Engineer: How does a small helical binder cover a surface where greasy side chains lie among acidic and basic ones, without cutting the charges off from water? The target is a helix-turn-helix domain protein from Mucisphaera calidilacus, and the binder has 80 residues.

Target sequence: MSLAQWASGVTMSAADGRERFPVPRQIVTELDLNEFLAVAEDLTTRRHLNANLRRYLSTISILIVEYQQREGYLSKHTATGVEALKLLKQSNHLTQQDLAEILQTSRSNVGRILTQKGRITADHARRLADHFQLRADLFLE

Starting binder: SASEEARRIFRQARQMLRAASSGEMPSEYGELGLGILPALSAWAIVSEDDEEEAERLLEEARRLLQRGKTLAAQVLAQRR

Modelled complex:
């Protein structure tokens, strides 16, 4: 790929000819995000995507998700450590038993934690951080 | 049509991001908007090949949008 292609975009075959799209890159700023969101909106609303456009859309979607995760979706916007734990349980399709194994505690204690009748200890927070590769302070009040 | 609905939901999600970025709405509103977009992208990728998965993905986008509408109503009610 030439330097000019990196600077000005990537040409891809589409159903009705050749089209130019931004070179996939890490999304760092809101301007980067807005650029790739506009492309994703266009592609998502088309009636048909050939294989090249499907792969391109998949690639930029992964980059958008990476931005969301890096911007601390779980760390900046959960009101409590229990809310962060609930989001992780839901998003990873985990059972209470799965969490009990991660936390090295009983399933009933997990139930108490999730209903805010028990607390997340420092040891629990460390185990969650190690398992999910997050900061332990996300789970502490 | 499903394509017209997906376009509307995508535009609403982008508006949610803009409102959060400008400070008019809390950042949680923008996070819901940002969560809708991968679901719609996946929907577009599978929609001709797997109608069951496409329906599931579009329904997920609808649920996130509804959660956004609920949050917006709570925020606006508290500003009175």
């Amino acid at each position: 790929m030439s330097l000019a292609q990196w600077a000005s975009g990537v040409t891809m075959s589409a159903a009705d000819g050749r089209e130019r799209f931004p070179v996939p890159r890490q999304i760092v700023t809101e301007l980067d995000l807005n650029e790739f969101l506009a492309v994703a909106e266009d592609l998502t609303t088309r009636r048909h995507l050939n294989a090249n456009l499907r792969r391109y859309l998949s690639t930029i979607s992964i980059l958008i998700v990476e931005y969301q995760q890096r911007e601390g979706y779980l760390s900046k916007h959960t009101a409590t450590g229990v809310e962060a734990l609930k989001l992780l349980k839901q998003s990873n399709h985990l059972t209470q038993q799965d969490l009990a194994e991660i936390l090295q505690t009983s399933r009933s204690n997990v139930g108490r934690i999730l209903t805010q009748k028990g607390r997340i200890t420092a040891d629990h927070a460390r185990r969650l951080a190690d398992h999910f590769q997050l900061r332990a302070d996300l789970f502490l009040e | 049509s499903a394509s017209e609905e997906a376009r509307r939901i995508f535009r609403q999600a982008r508006q949610m991001l803009r409102a959060a970025s400008s400070g008019e709405m809390p950042s949680e509103y923008g996070e819901l908007g940002l969560g809708i977009l991968p679901a719609l992208s996946a929907w577009a990728i599978v929609s001709e090949d797997d109608e069951e998965e496409a329906e599931r993905l579009l329904e997920e986008a609808r649920r996130l949008l509804q959660r956004g509408k609920t949050l917006a109503a709570q925020v606006l009610a508290q500003r009175r």

Analyst: It needs a close fit, with partners for any charges it buries. The structures and effects I describe come from a structural model, so they are plausible but untested predictions. The starting binder has no reliably placed binding mode.

Engineer: What does I45H, in the binder's second helix, do?

Analyst: It is expected to reduce affinity. Histidine is more polar than isoleucine, but neither version docks convincingly, so no contact explains the loss.

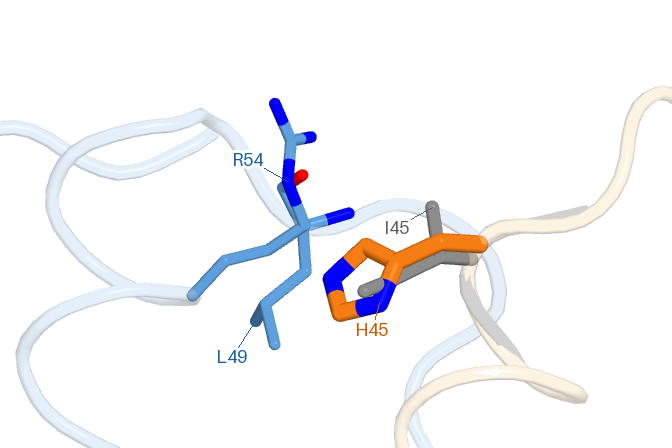
I45H near target L49 and R54, with the old binder overlaid on the new pose; the old side chain is gray, the new one orange and target residues blue. Dashes in these pictures mark polar contacts in a single prediction; the text goes by what most predictions agree on, which may be fewer bonds.

Engineer: How about L17Y, in the first helix?

Analyst: Reduced affinity is expected here too. The larger aromatic side chain leaves the binder without a dependable pose, so the cause is unclear.

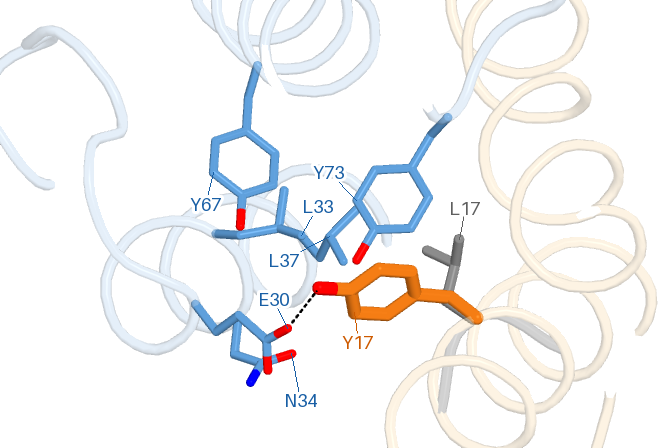
L17Y near target E30, L33, N34, L37, Y67 and Y73, with the old binder overlaid on the new pose.

Engineer: And A44G, in the second helix?

Analyst: This mutation is also expected to reduce affinity. Glycine tends to loosen helices, which may matter, but there are still no trustworthy contacts to compare.

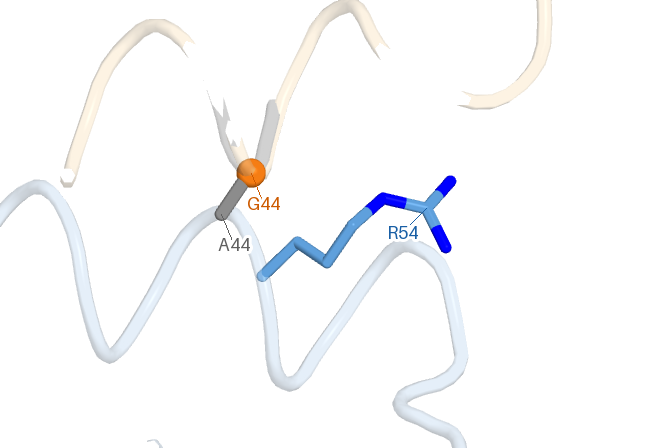
A44G and target R54, with the old binder overlaid on the new pose.

Engineer: What happens with E31Q, in the same helix?

Analyst: It is expected to enhance affinity, and becomes the best design so far. The binder now has a credible pose, with Q31 resting against Y73 in a target loop. A neutral amide is probably easier than a carboxylate to lay against that ring.

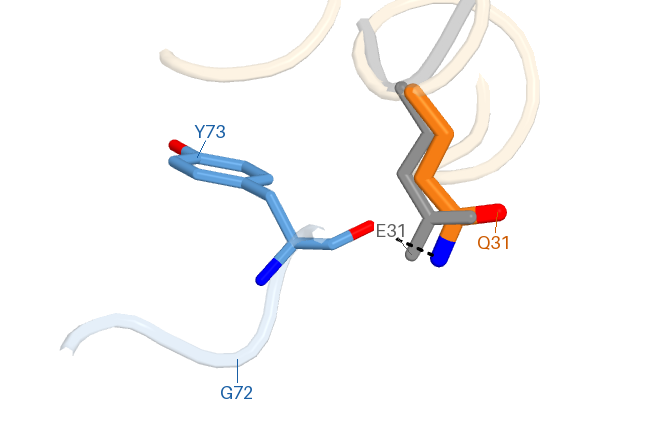
E31Q beside target G72 and Y73, with the old binder overlaid on the new pose.

Engineer: What if we add S41M, further along that helix?

Analyst: The model expects enhanced affinity, so the mutation is carried forward. Serine touches target L57 and hydrogen-bonds to target S61. Methionine gives up that bond but reaches A40, L57, S61 and I64 as the pose shifts. Its long, flexible side chain seems to fill this mostly nonpolar patch better.

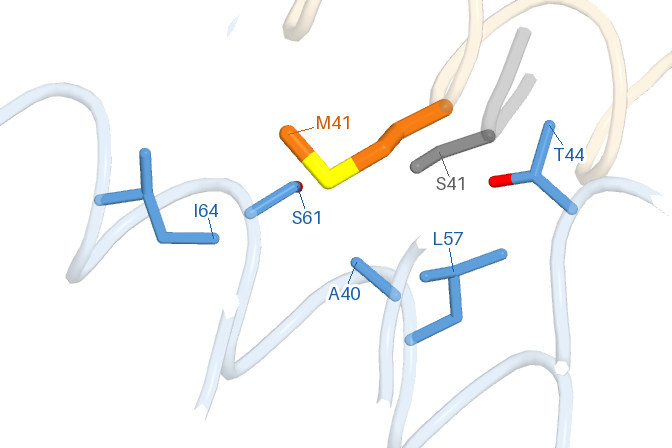
S41M among target A40, T44, L57, S61 and I64.

Engineer: And P38K, a turn earlier?

Analyst: Affinity is expected to rise again, making this the best design so far. Both residues contact target V65, but the binder moves. Its L17 gains target Q68, and its L34 gains V65 while losing a backbone hydrogen bond to Q68. Binder L37 parts from target L37, and binder M41 from target A40. Removing proline may make the helix more regular, though the shift obscures the cause.

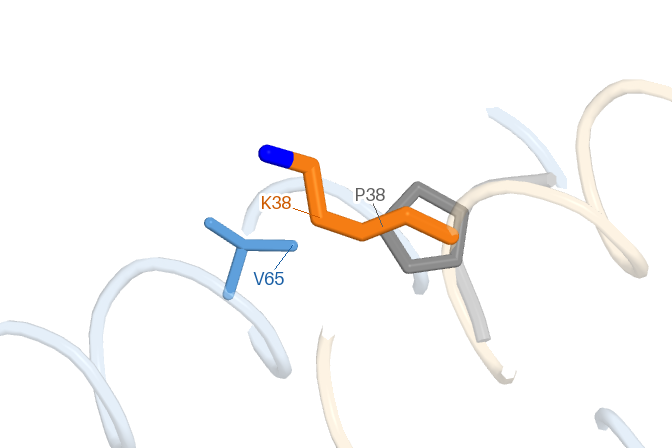
P38K beside target V65, with the old binder overlaid on the new pose.

Engineer: What about E48Q, near the end of the second helix?

Analyst: Expected affinity is essentially unchanged, so E48 stays. Both side chains lie against target H48 and hydrogen-bond to it, which apparently needs no negative charge.

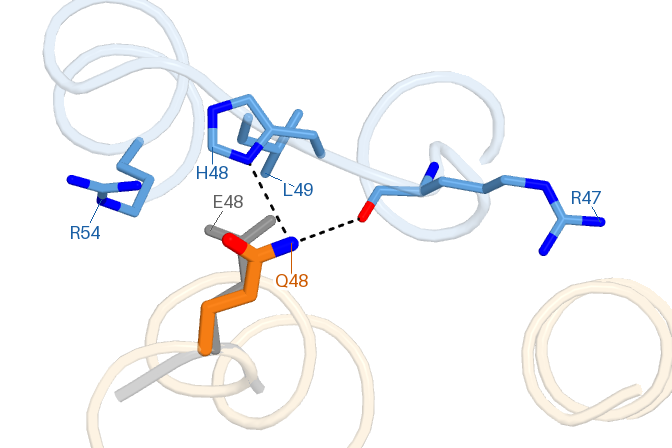
E48Q near target R47, H48, L49 and R54.

Engineer: How does R14F, in the first helix, fare?

Analyst: It is expected to reduce affinity sharply. Binder R14 lies against target L37 and forms a salt bridge with target E41. Phenylalanine could cover a leucine but cannot pair with an acid, and the mutant no longer docks reliably.

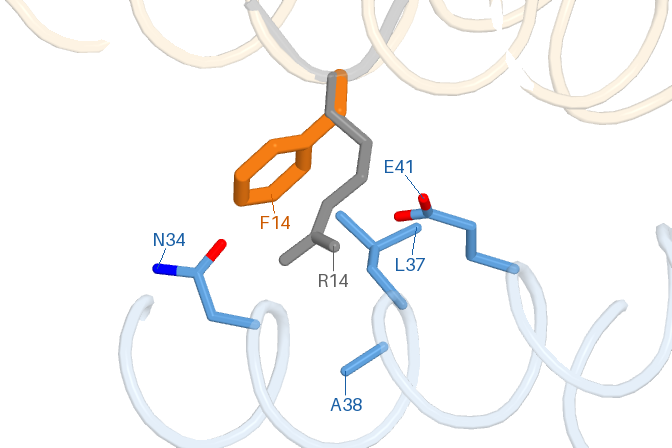
R14F near target N34, L37, A38 and E41, with the mutant overlaid on the earlier pose.

Engineer: And F10E, a turn away?

Analyst: A large reduction in affinity is expected. The binder's F10 ring covers target A40, E41 and T44, whereas the mutant has no well-defined pose. Glutamate probably both sacrifices that packing and brings a like charge close to E41.

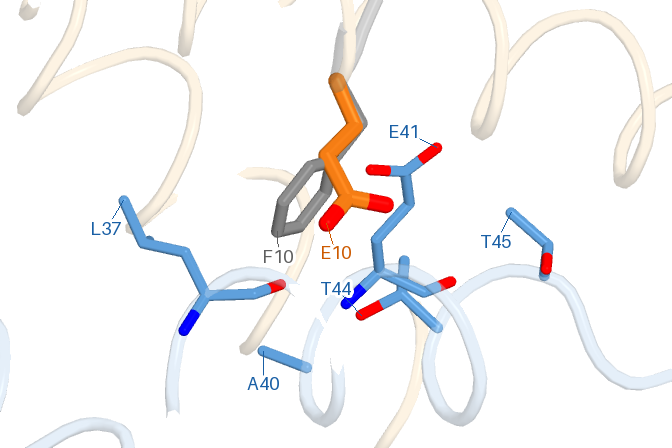
F10E near target L37, A40, E41, T44 and T45, with the mutant overlaid on the earlier pose.

Engineer: What does I45R do in the second helix?

Analyst: It is expected to reduce affinity greatly. Binder I45 now sits against target L57 and S58, and with arginine the pose becomes uncertain. Together with the histidine result, this suggests a preference for a compact, nonpolar side chain.

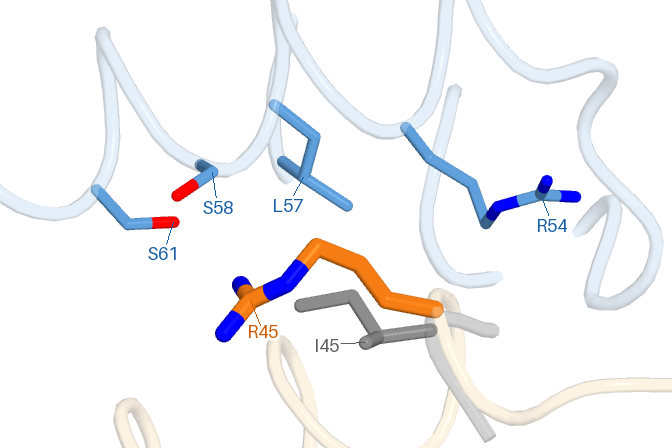
I45R near target R54, L57, S58 and S61.

Engineer: Back in the first helix, what about R14Y?

Analyst: Expected affinity falls steeply. Tyrosine keeps the contact with target L37 and adds a hydrogen bond to target N34, but loses the salt bridge to E41. Both aromatic replacements lack the positive charge, so that pairing is probably what matters.

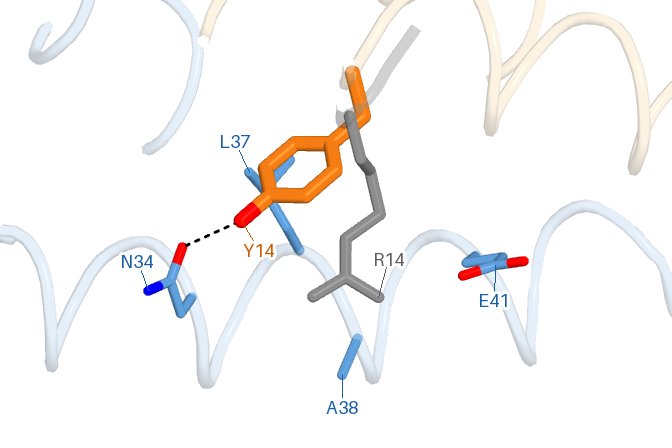
R14Y among target N34, L37, A38 and E41.

Engineer: And D49K, at the end of the second helix?

Analyst: It is expected to leave affinity about the same, and D49 stays. Aspartate forms a salt bridge with target R54, while lysine puts a like charge near it. The contacts don't explain this tolerance, though water may screen the pair.

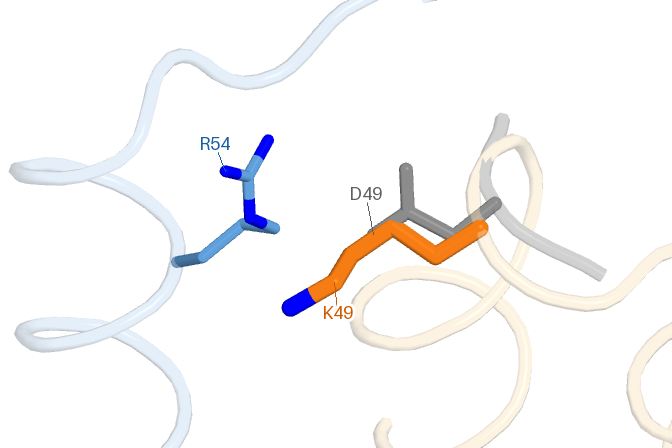
D49K beside target R54.

Engineer: What comes of M41L, in the middle of that helix?

Analyst: This mutant is expected to have greatly reduced affinity. Methionine contacts target L57 and S61, while leucine leaves no dependable pose. Being nonpolar is evidently not enough: serine may be too small here, and leucine too short and branched to fit as methionine does.

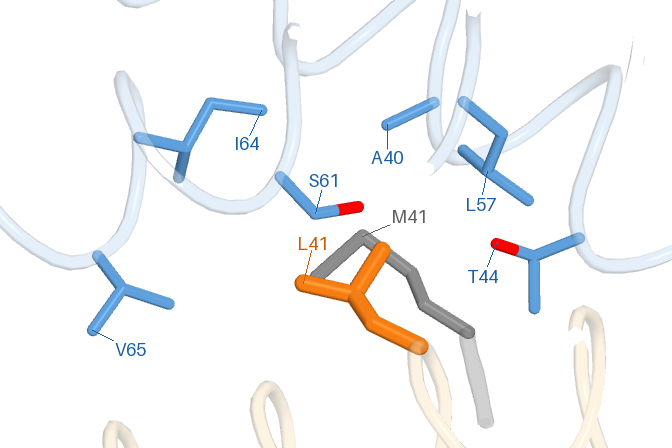
M41L near target A40, T44, L57, S61, I64 and V65.

Engineer: How about L34A, earlier in the same helix?

Analyst: Enhanced affinity is expected, and this becomes the best design so far. Leucine touches target V65 and Q68, whereas alanine meets Q68, Y73 and L74. Binder L17, A20 and Q31 all gain contact with Y73, although M41 loses target L57. The smaller side chain probably lets the target's loop nestle closer to both helices.

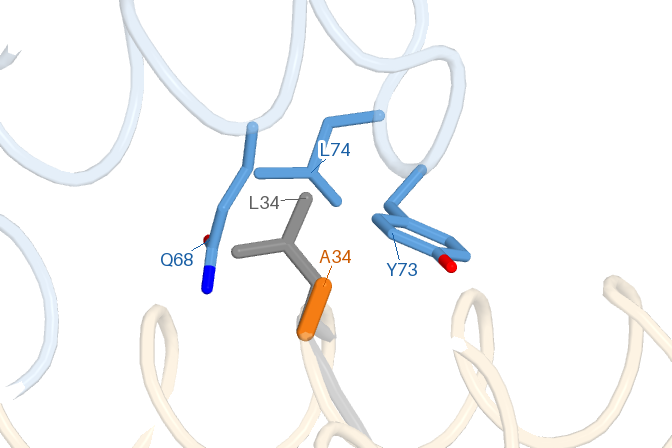
L34A beside target Q68, Y73 and L74, with the old binder overlaid on the new pose.

Engineer: What does E48Q do in this background?

Analyst: Again, no real change in affinity is expected, so it is not kept. Here binder E48 hydrogen-bonds to target H48 and forms a salt bridge with R54. Glutamine loses the bridge but keeps the hydrogen bond, leans on H48 and bonds to the backbone of target L49. The backbone of binder I45 also gains a hydrogen bond to R54. These exchanges seem to cancel.

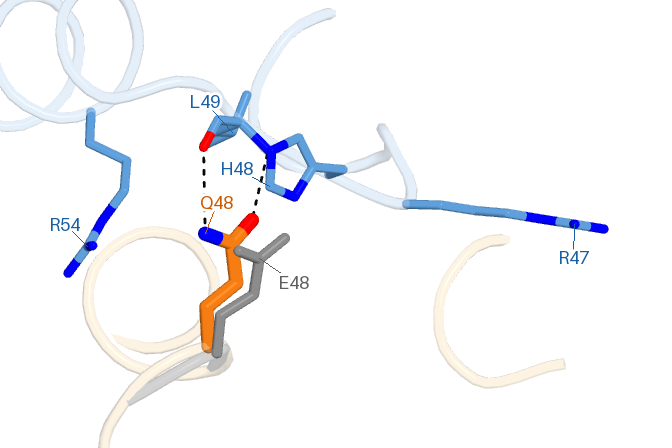
E48Q near target R47, H48, L49 and R54, in the design carrying L34A.

Engineer: And E48Y?

Analyst: Affinity is expected to hold roughly steady, and E48 remains. Tyrosine trades glutamate's bonds for hydrogen bonds to the backbone of target R47 and L49, and lies against H48, L49 and R54. The I45 backbone again bonds to R54. This loop appears to accept several kinds of polar partner.

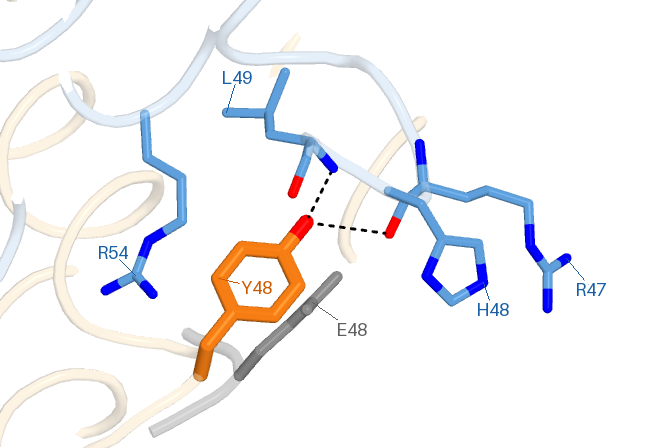
E48Y among target R47, H48, L49 and R54.

Engineer: Which design is best overall?

Analyst: The one carrying E31Q, L34A, P38K and S41M. It is expected to enhance affinity greatly over the start, and its interface is predicted with confidence.

Final binder: SASEEARRIFRQARQMLRAASSGEMPSEYGQLGAGILKALMAWAIVSEDDEEEAERLLEEARRLLQRGKTLAAQVLAQRR

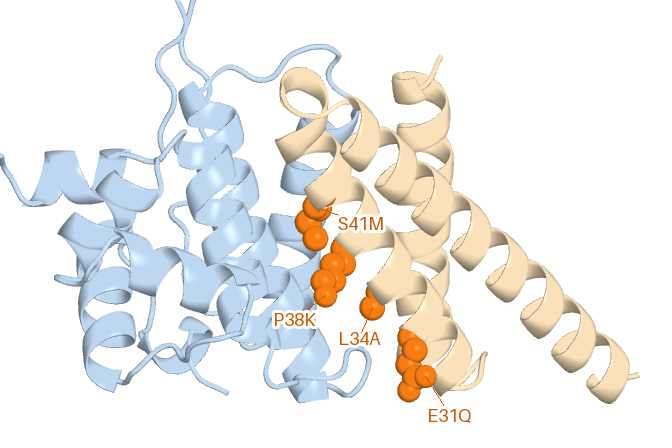
The final complex, with the target pale blue, the binder pale orange and side chains that differ from the start as orange spheres.

Engineer: So what does this target want from a binder?

Analyst: On the binder's first helix, the predictions favor an aromatic F10 over target L37, A40, E41 and T44, and a positive R14 paired with E41. Binder R11 also pairs with that acid, though no mutant probes it.

On the second helix, they favor a long, unbranched M41 against target A40, S61 and I64, and a nonpolar I45 against L57, S58, L87 and S91. Lysine is preferred to proline at binder position 38, where it touches target V65 and, in the final design, pairs with E83. Around target Y73, they favor a neutral Q31 and a small A34, with binder L17 and A20 also meeting the ring.

Binder positions 48 and 49 tolerate the changes tried, even when a salt bridge goes. The predictions argue against an acid at 10, aromatics at 14, leucine at 41, and histidine or arginine at 45. Tyrosine at 17 and glycine at 44 are also disfavored, though that evidence comes only from designs without a reliable pose.